User: A proline set among valines and acidic residues marks the helical site on this target, a NIPSNAP domain-containing protein from Pseudomonas.

Target sequence: MITCHVRYVIDPYQLPAFENYSRQWIRVVTRMGGNHHGYFLPAEGANNIAYCLFSFSNLADYERYRSEAEVDPECVELVTQASEQKFILSYERSFLRPVLV

Starting minibinder: SLENVENMSDEEAVKAIEEYAEKMGKSPEEVVKYLIEQYSSSENRKALKVFIRVALLLGLDFKEIREALKKEH

How do they meet?

Advisor: All structures and binding outcomes here are computed, not measured. The binder's third helix lies against target Val71, Pro73 and Val76, while its fourth meets Pro73 and the acidic Asp72, Glu74 and Glu77. Each binder variant is compared with the parent sequence, the best design so far.

User: Binder Leu57 has no steady contact, Phe62 rests on target Pro73, Glu74 and Glu77, and Leu69 grazes target Val71 and Pro73. Is L57K/F62W/L69Q a help, a hindrance, or neither?

Advisor: A predicted help, and it becomes the parent sequence. Trp62 covers the same patch, Gln69 hydrogen-bonds to the target's Val71 backbone, and Lys57 brushes target Glu84. The larger ring or new bond may contribute, but their effects aren't separated.

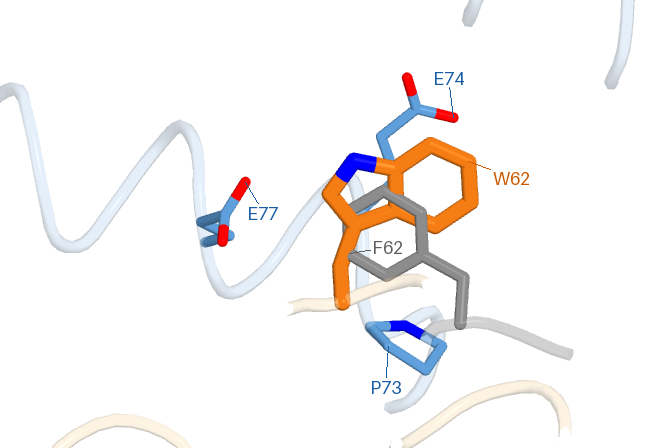
F62W beside target Pro73, Glu74 and Glu77, with the old side chain gray, the new orange and target residues blue. Only one of the repeated predictions is pictured each time, with dashes for its possible hydrogen bonds; the text counts only contacts that most of the models share.

User: Arg45 hydrogen-bonds to the target's Ser67 backbone and, like Leu48, leans on target Val71; Lys49 skims target Glu70 and Val71. Does R45F/L48F/K49E make a better binder?

Advisor: No, a far worse one in prediction, with no reliable placement. Phenylalanine cannot supply arginine's hydrogen bond, and Glu49 may repel target Glu70.

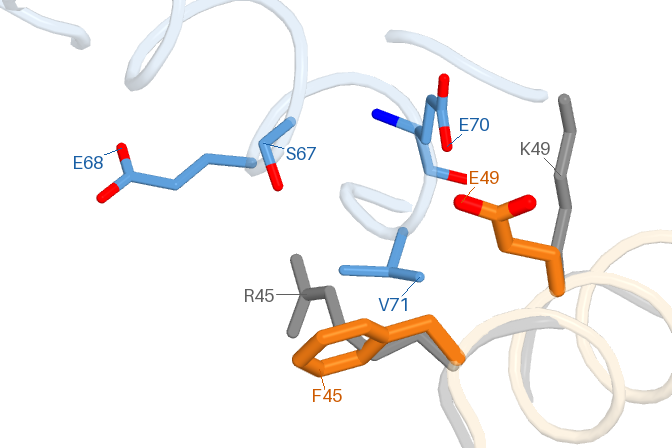
R45F/K49E overlaid on the parent pose, near target Ser67, Glu70 and Val71.

User: R45N/L48I/W62H alters two contacts with target Val71 and the ring over target Pro73. Better, worse, or the same?

Advisor: About the same, as modelled, so the parent stays. Asn45 and Ile48 only graze the target, while His62 keeps the ring contact and hydrogen-bonds to target Glu77. Gains may offset losses.

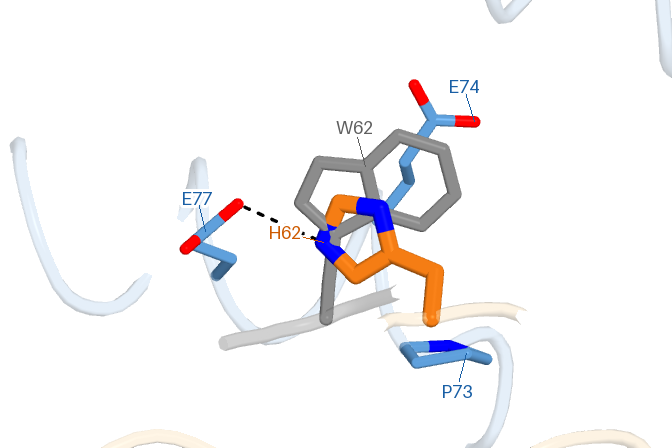
W62H with target Pro73, Glu74 and Glu77.

User: Ile52 nestles among target Val71, Pro73 and Val76, Leu56 meets target Val76 and Glu77, and Trp62 covers the proline. Does I52V/L56D/W62K hold on more tightly?

Advisor: Seemingly not; its predicted grip loosens greatly, and no convincing complex forms. All three substitutions remove nonpolar surface, and Asp56 would face the like charge of target Glu77.

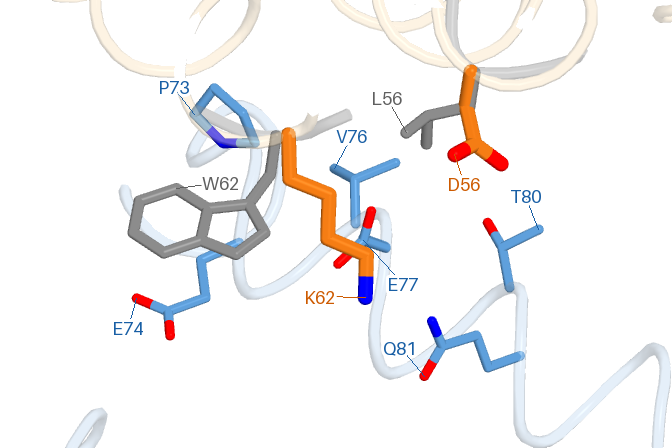
W62K/L56D on the parent pose, near target Pro73, Val76 and Glu77.

User: Ala13 has no steady contact, Trp62 covers target Pro73, and Gln69 bonds to the target's Val71 backbone. Which way does A13M/W62F/Q69F shift affinity?

Advisor: Neither; predicted affinity is about unchanged. Met13 finds no partner, Phe62 covers the same patch, and Phe69 gives up the hydrogen bond. Binder Arg66 gains a salt bridge to target Glu74, perhaps compensating.

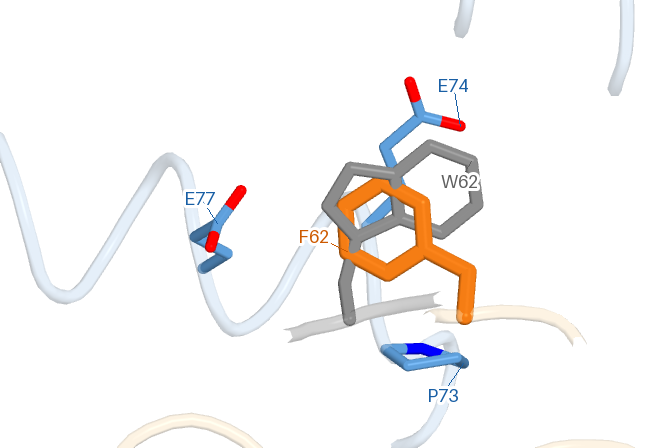
W62F against target Pro73, Glu74 and Glu77.

User: Arg45 bonds to target Ser67, and Leu56 lies against target Val76 and Glu77. Does R45Y/L56Y make a weaker binder?

Advisor: Yes, much weaker by prediction, with no settled binding position. Rigid tyrosine rings may fit poorly here, and a positive charge is lost beside an acidic surface.

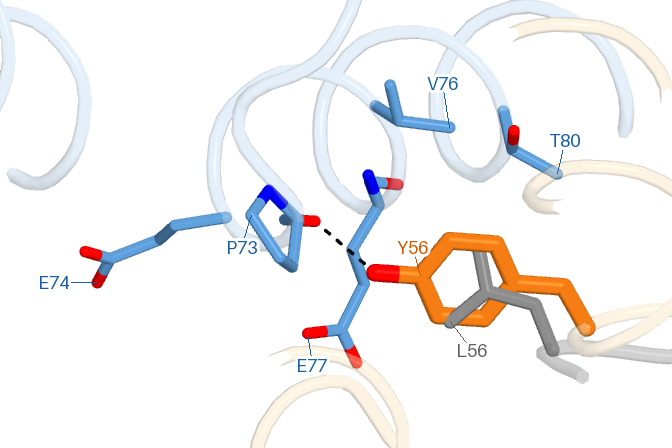
L56Y near target Pro73, Val76 and Glu77.

User: Leu48, Ile52 and Leu56 line the third helix, together covering target Val71, Pro73, Val76 and Glu77. What is your verdict on L48V/I52D/L56P?

Advisor: A major predicted hindrance, leaving no dependable pose. Burying aspartate against nonpolar residues is probably costly, and proline, lacking a backbone amide hydrogen, may disrupt the helix.

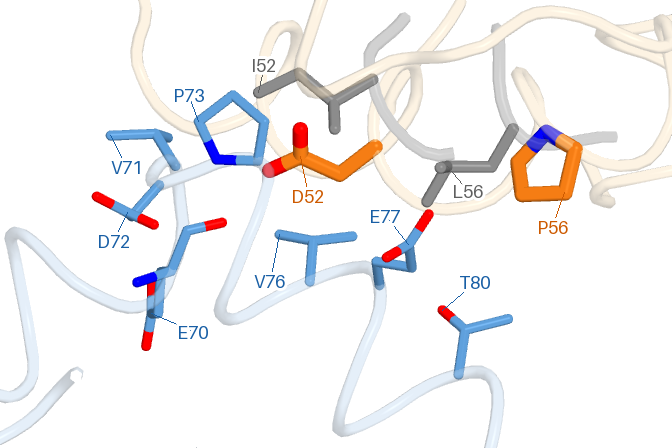
I52D/L56P on the parent pose, facing target Val71, Pro73, Val76 and Glu77.

User: Does L56I alone, at the contact with target Val76 and Glu77, make a better binder?

Advisor: No, it's predicted to be no different, and isn't kept. Ile56 retains target Glu77 and trades Val76 for Thr80, apparently an even exchange between similarly sized nonpolar side chains.

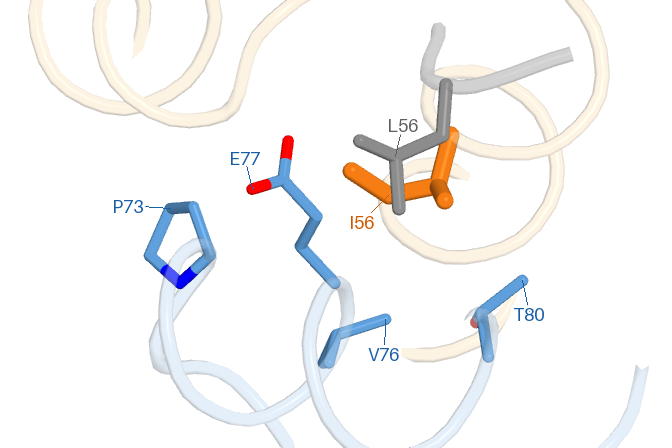
L56I with target Val76, Glu77 and Thr80.

User: Arg53, also on the third helix, just brushes target Val76. Is R53I better, worse, or the same?

Advisor: Better, as computed, and it joins the parent sequence. Ile53 sits against Val76, which likely prefers a compact hydrocarbon neighbour to a long, charged one.

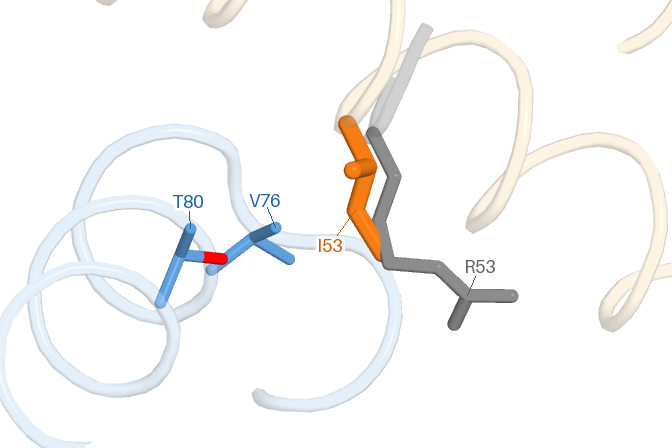
R53I beside target Val76 and Thr80.

User: Lys49 and Lys57 form salt bridges with target Glu70 and Glu84, while Ile52 and Ile53 share target Val76. Does K49R/I52R/I53M/K57G hold on more tightly?

Advisor: Seemingly not; the modelled grip is far looser and the placement uncertain. Arg52 would push a bulky charge into the nonpolar centre, while Gly57 forfeits a salt bridge and may destabilize the helix.

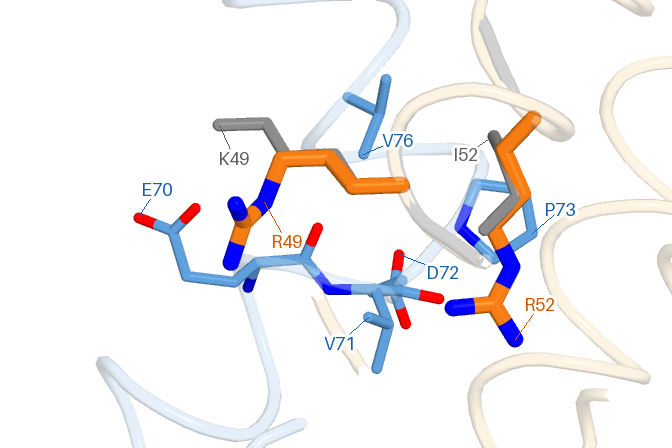
I52R/K49R on the parent pose, near target Glu70, Val71, Pro73 and Val76.

User: Ile52 touches target Pro73 and both valines, Lys57 pairs with target Glu84, and Arg66 with target Asp72 and Glu74. Predict how I52L/K57L/R66K shifts affinity.

Advisor: Downward; predicted affinity drops sharply. Leu52 keeps the valines but misses the proline, and Leu57 and Lys66 make none of those salt bridges. Lys66 also remains near the positive target Arg31. Both shape and charge pairing may suffer.

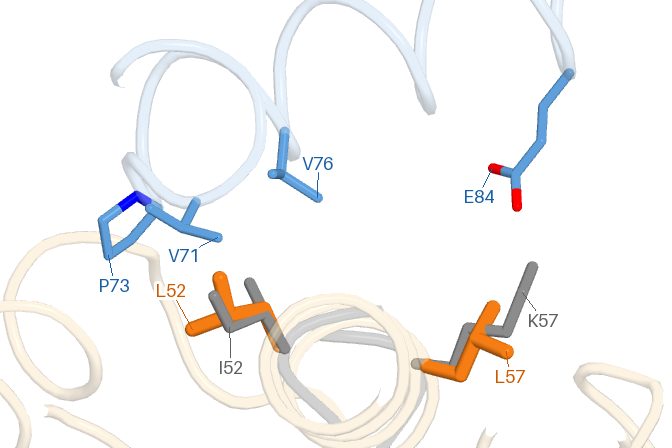
I52L/K57L with target Val71, Pro73, Val76 and Glu84.

User: Asp10, on the first helix, has no steady contact, and Leu56 meets target Val76 and Glu77. Does D10S/L56I weaken binding?

Advisor: It's predicted to strengthen it, in fact, and both substitutions carry forward. Ser10 grazes target Glu84, Ile56 rests on target Glu77, and Trp62 gains a hydrogen bond to that glutamate. Since L56I alone is neutral in an earlier parent, removing a negative charge near Glu84 is the likelier cause.

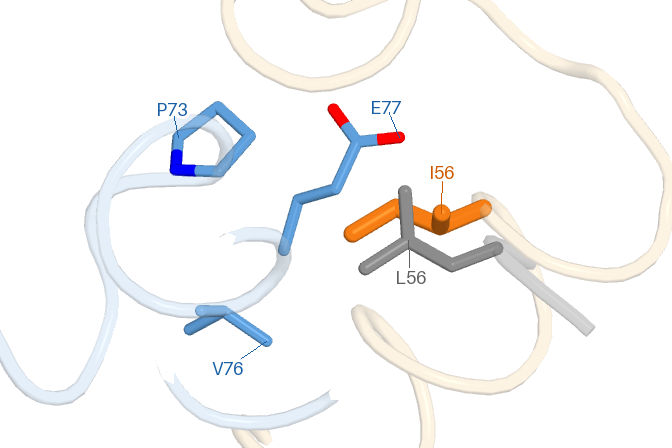
L56I beside target Pro73, Val76 and Glu77.

User: Ser10 skims target Glu84, while Leu48, Ile52 and Ile56 span the target from Val71 to Glu77. Does S10D/L48D/I52P/I56E help or hinder?

Advisor: It hinders severely in prediction, giving no trustworthy complex. Three added carboxylates approach an already acidic site, and proline probably distorts the third helix.

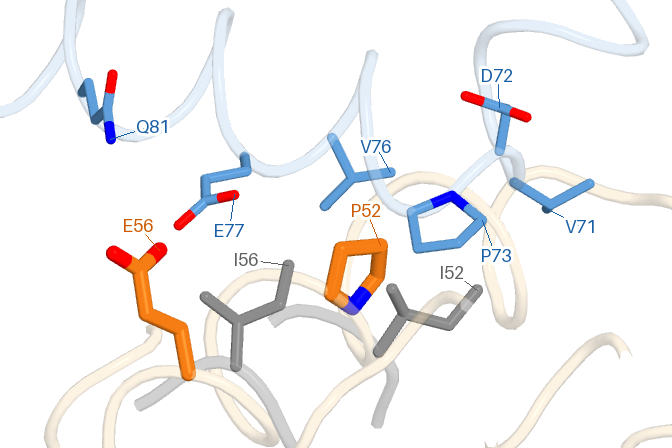
I52P/I56E on the parent pose, near target Val71, Pro73, Val76 and Glu77.

User: The binder's Glu72, in its terminal loop, has no lasting target contact. Does E72K make a better binder?

Advisor: No, computed binding is about the same. Lys72 also finds no partner, so it is probably too remote to exploit the target's acids.

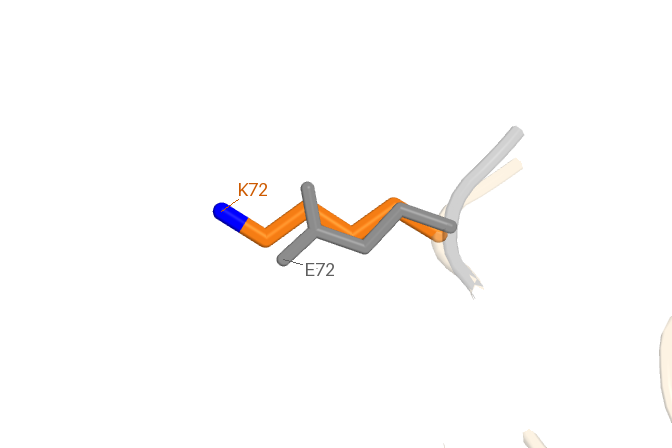
E72K, with no target residue close enough to draw.

User: Loop residue Ser9 has no steady contact, Ile56 and Trp62 share target Glu77, and Arg66 bridges target Asp72 and Glu74. Is S9T/I56E/W62F/R66K better, worse, or the same?

Advisor: Far worse, as modelled, with no clear docking position. Glu56 may repel Glu77, Phe62 cannot hydrogen-bond to it, and lysine may span two acids less well than arginine.

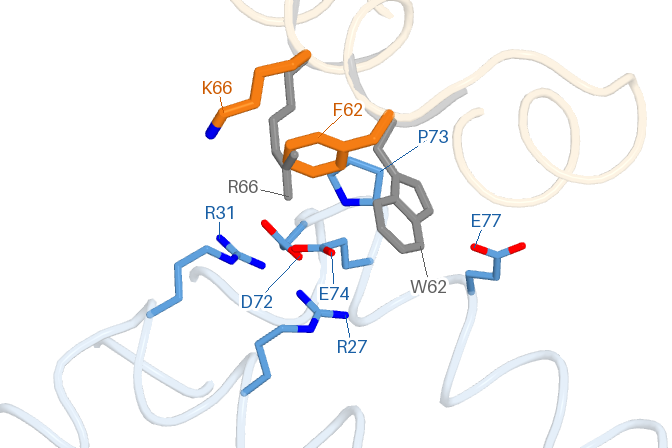
R66K/W62F on the parent pose, near target Arg31, Asp72, Pro73, Glu74 and Glu77.

User: Neither Asn44 nor Glu72, both in binder loops, steadily touches the target. Does N44E/E72K hold on more tightly?

Advisor: Seemingly not; its predicted grip stays similar. Neither new side chain engages the target, which likely explains it.

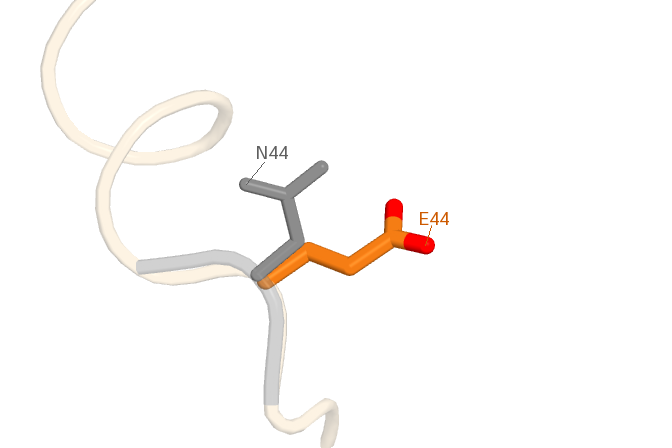
N44E, with no target residue within drawing range.

User: Ser10 brushes target Glu84, while binder Ile17, Glu43 and Lys63 lack steady contacts. Which way does S10N/I17V/E43P/K63E move affinity?

Advisor: Upward; affinity is expected to rise, and this becomes the parent sequence. Asn10 hydrogen-bonds to Glu84, plausibly because its amide reaches farther than serine's hydroxyl. The others remain off the interface but could affect the fold, so the credit stays with the set.

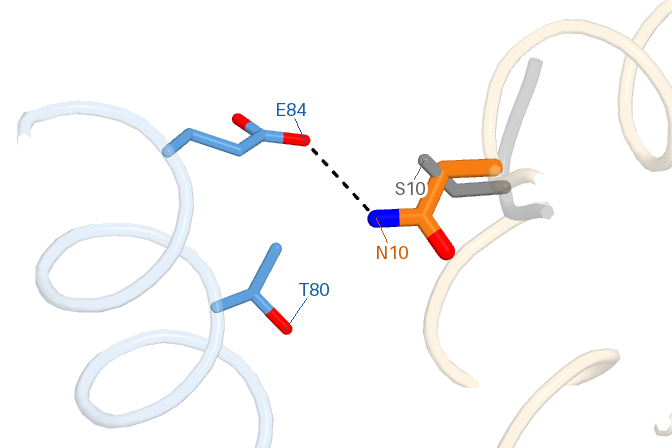
S10N with target Thr80 and Glu84.

User: Ile53 sits against target Val76. Does I53K make a weaker binder?

Advisor: Yes, weaker by prediction. Lys53 still meets Val76, but binder Lys49 shifts from that valine to target Glu70, and Lys57 loses its salt bridge to target Glu84. As with arginine, a charged side chain seems less suitable here than isoleucine.

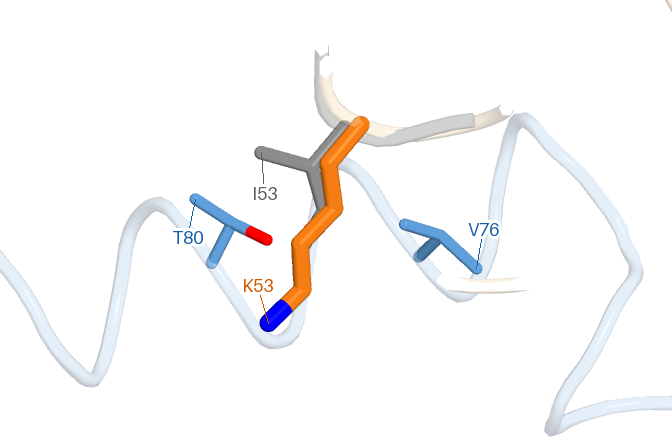
I53K beside target Val76 and Thr80.

User: Asn10 bonds to target Glu84, Ile52 and Trp62 share target Pro73, and Ile56 touches target Glu77. Is N10L/I52F/I56R/W62K a help, a hindrance, or neither?

Advisor: A large predicted hindrance, without a credible bound arrangement. Leu10 cannot make the hydrogen bond, Phe52 may crowd the centre, and the added positive charges apparently don't make up for lost packing.

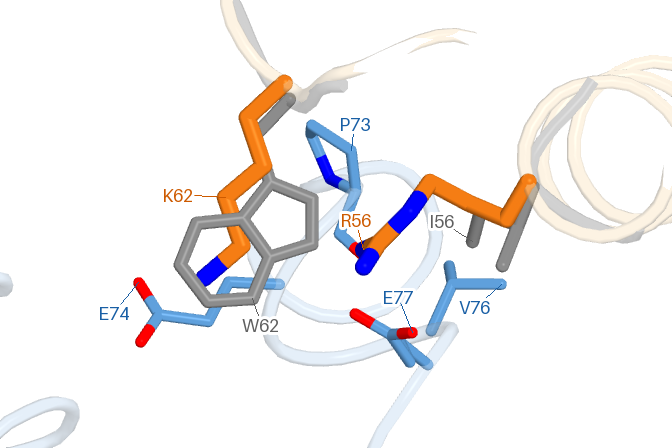
W62K/I56R on the parent pose, near target Pro73, Glu74, Val76 and Glu77.

User: Which design is best overall?

Advisor: The one carrying D10N/I17V/E43P/R53I/L56I/L57K/F62W/K63E/L69Q, predicted to bind far better than the start, with a confidently modelled interface.

Its sequence: SLENVENMSNEEAVKAVEEYAEKMGKSPEEVVKYLIEQYSSSPNRKALKVFIIVAIKLGLDWEEIREAQKKEH

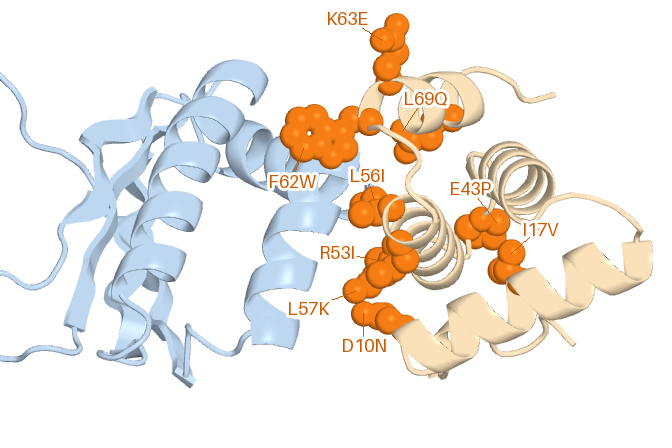
The whole final complex, target pale blue and binder pale orange, with side chains that differ from the start as orange spheres.

User: What does this target want from a binder?

Advisor: The predictions favor a compact nonpolar face on the third helix: Leu48, Ile52 and Ile53 over target Val71, Pro73 and Val76, with leucine or isoleucine at 56. They favor a ring at binder position 62 over the proline; tryptophan is kept, though histidine and phenylalanine appear in comparable variants.

Around that centre, they favor hydrogen-bond donors and well-placed positive charges: Arg66 for target Asp72 and Glu74, Asn10 and Lys57 for target Glu84, and Arg45 and Gln69 for the target backbone, although those two seem replaceable.

They disfavor a positive charge at binder position 53. Variants with acids, prolines or bulky rings on the third helix's contact face, lysine at 62 or 66, or any tested replacement for Ile52 also fare badly, though those substitutions come in groups, so individual blame is uncertain.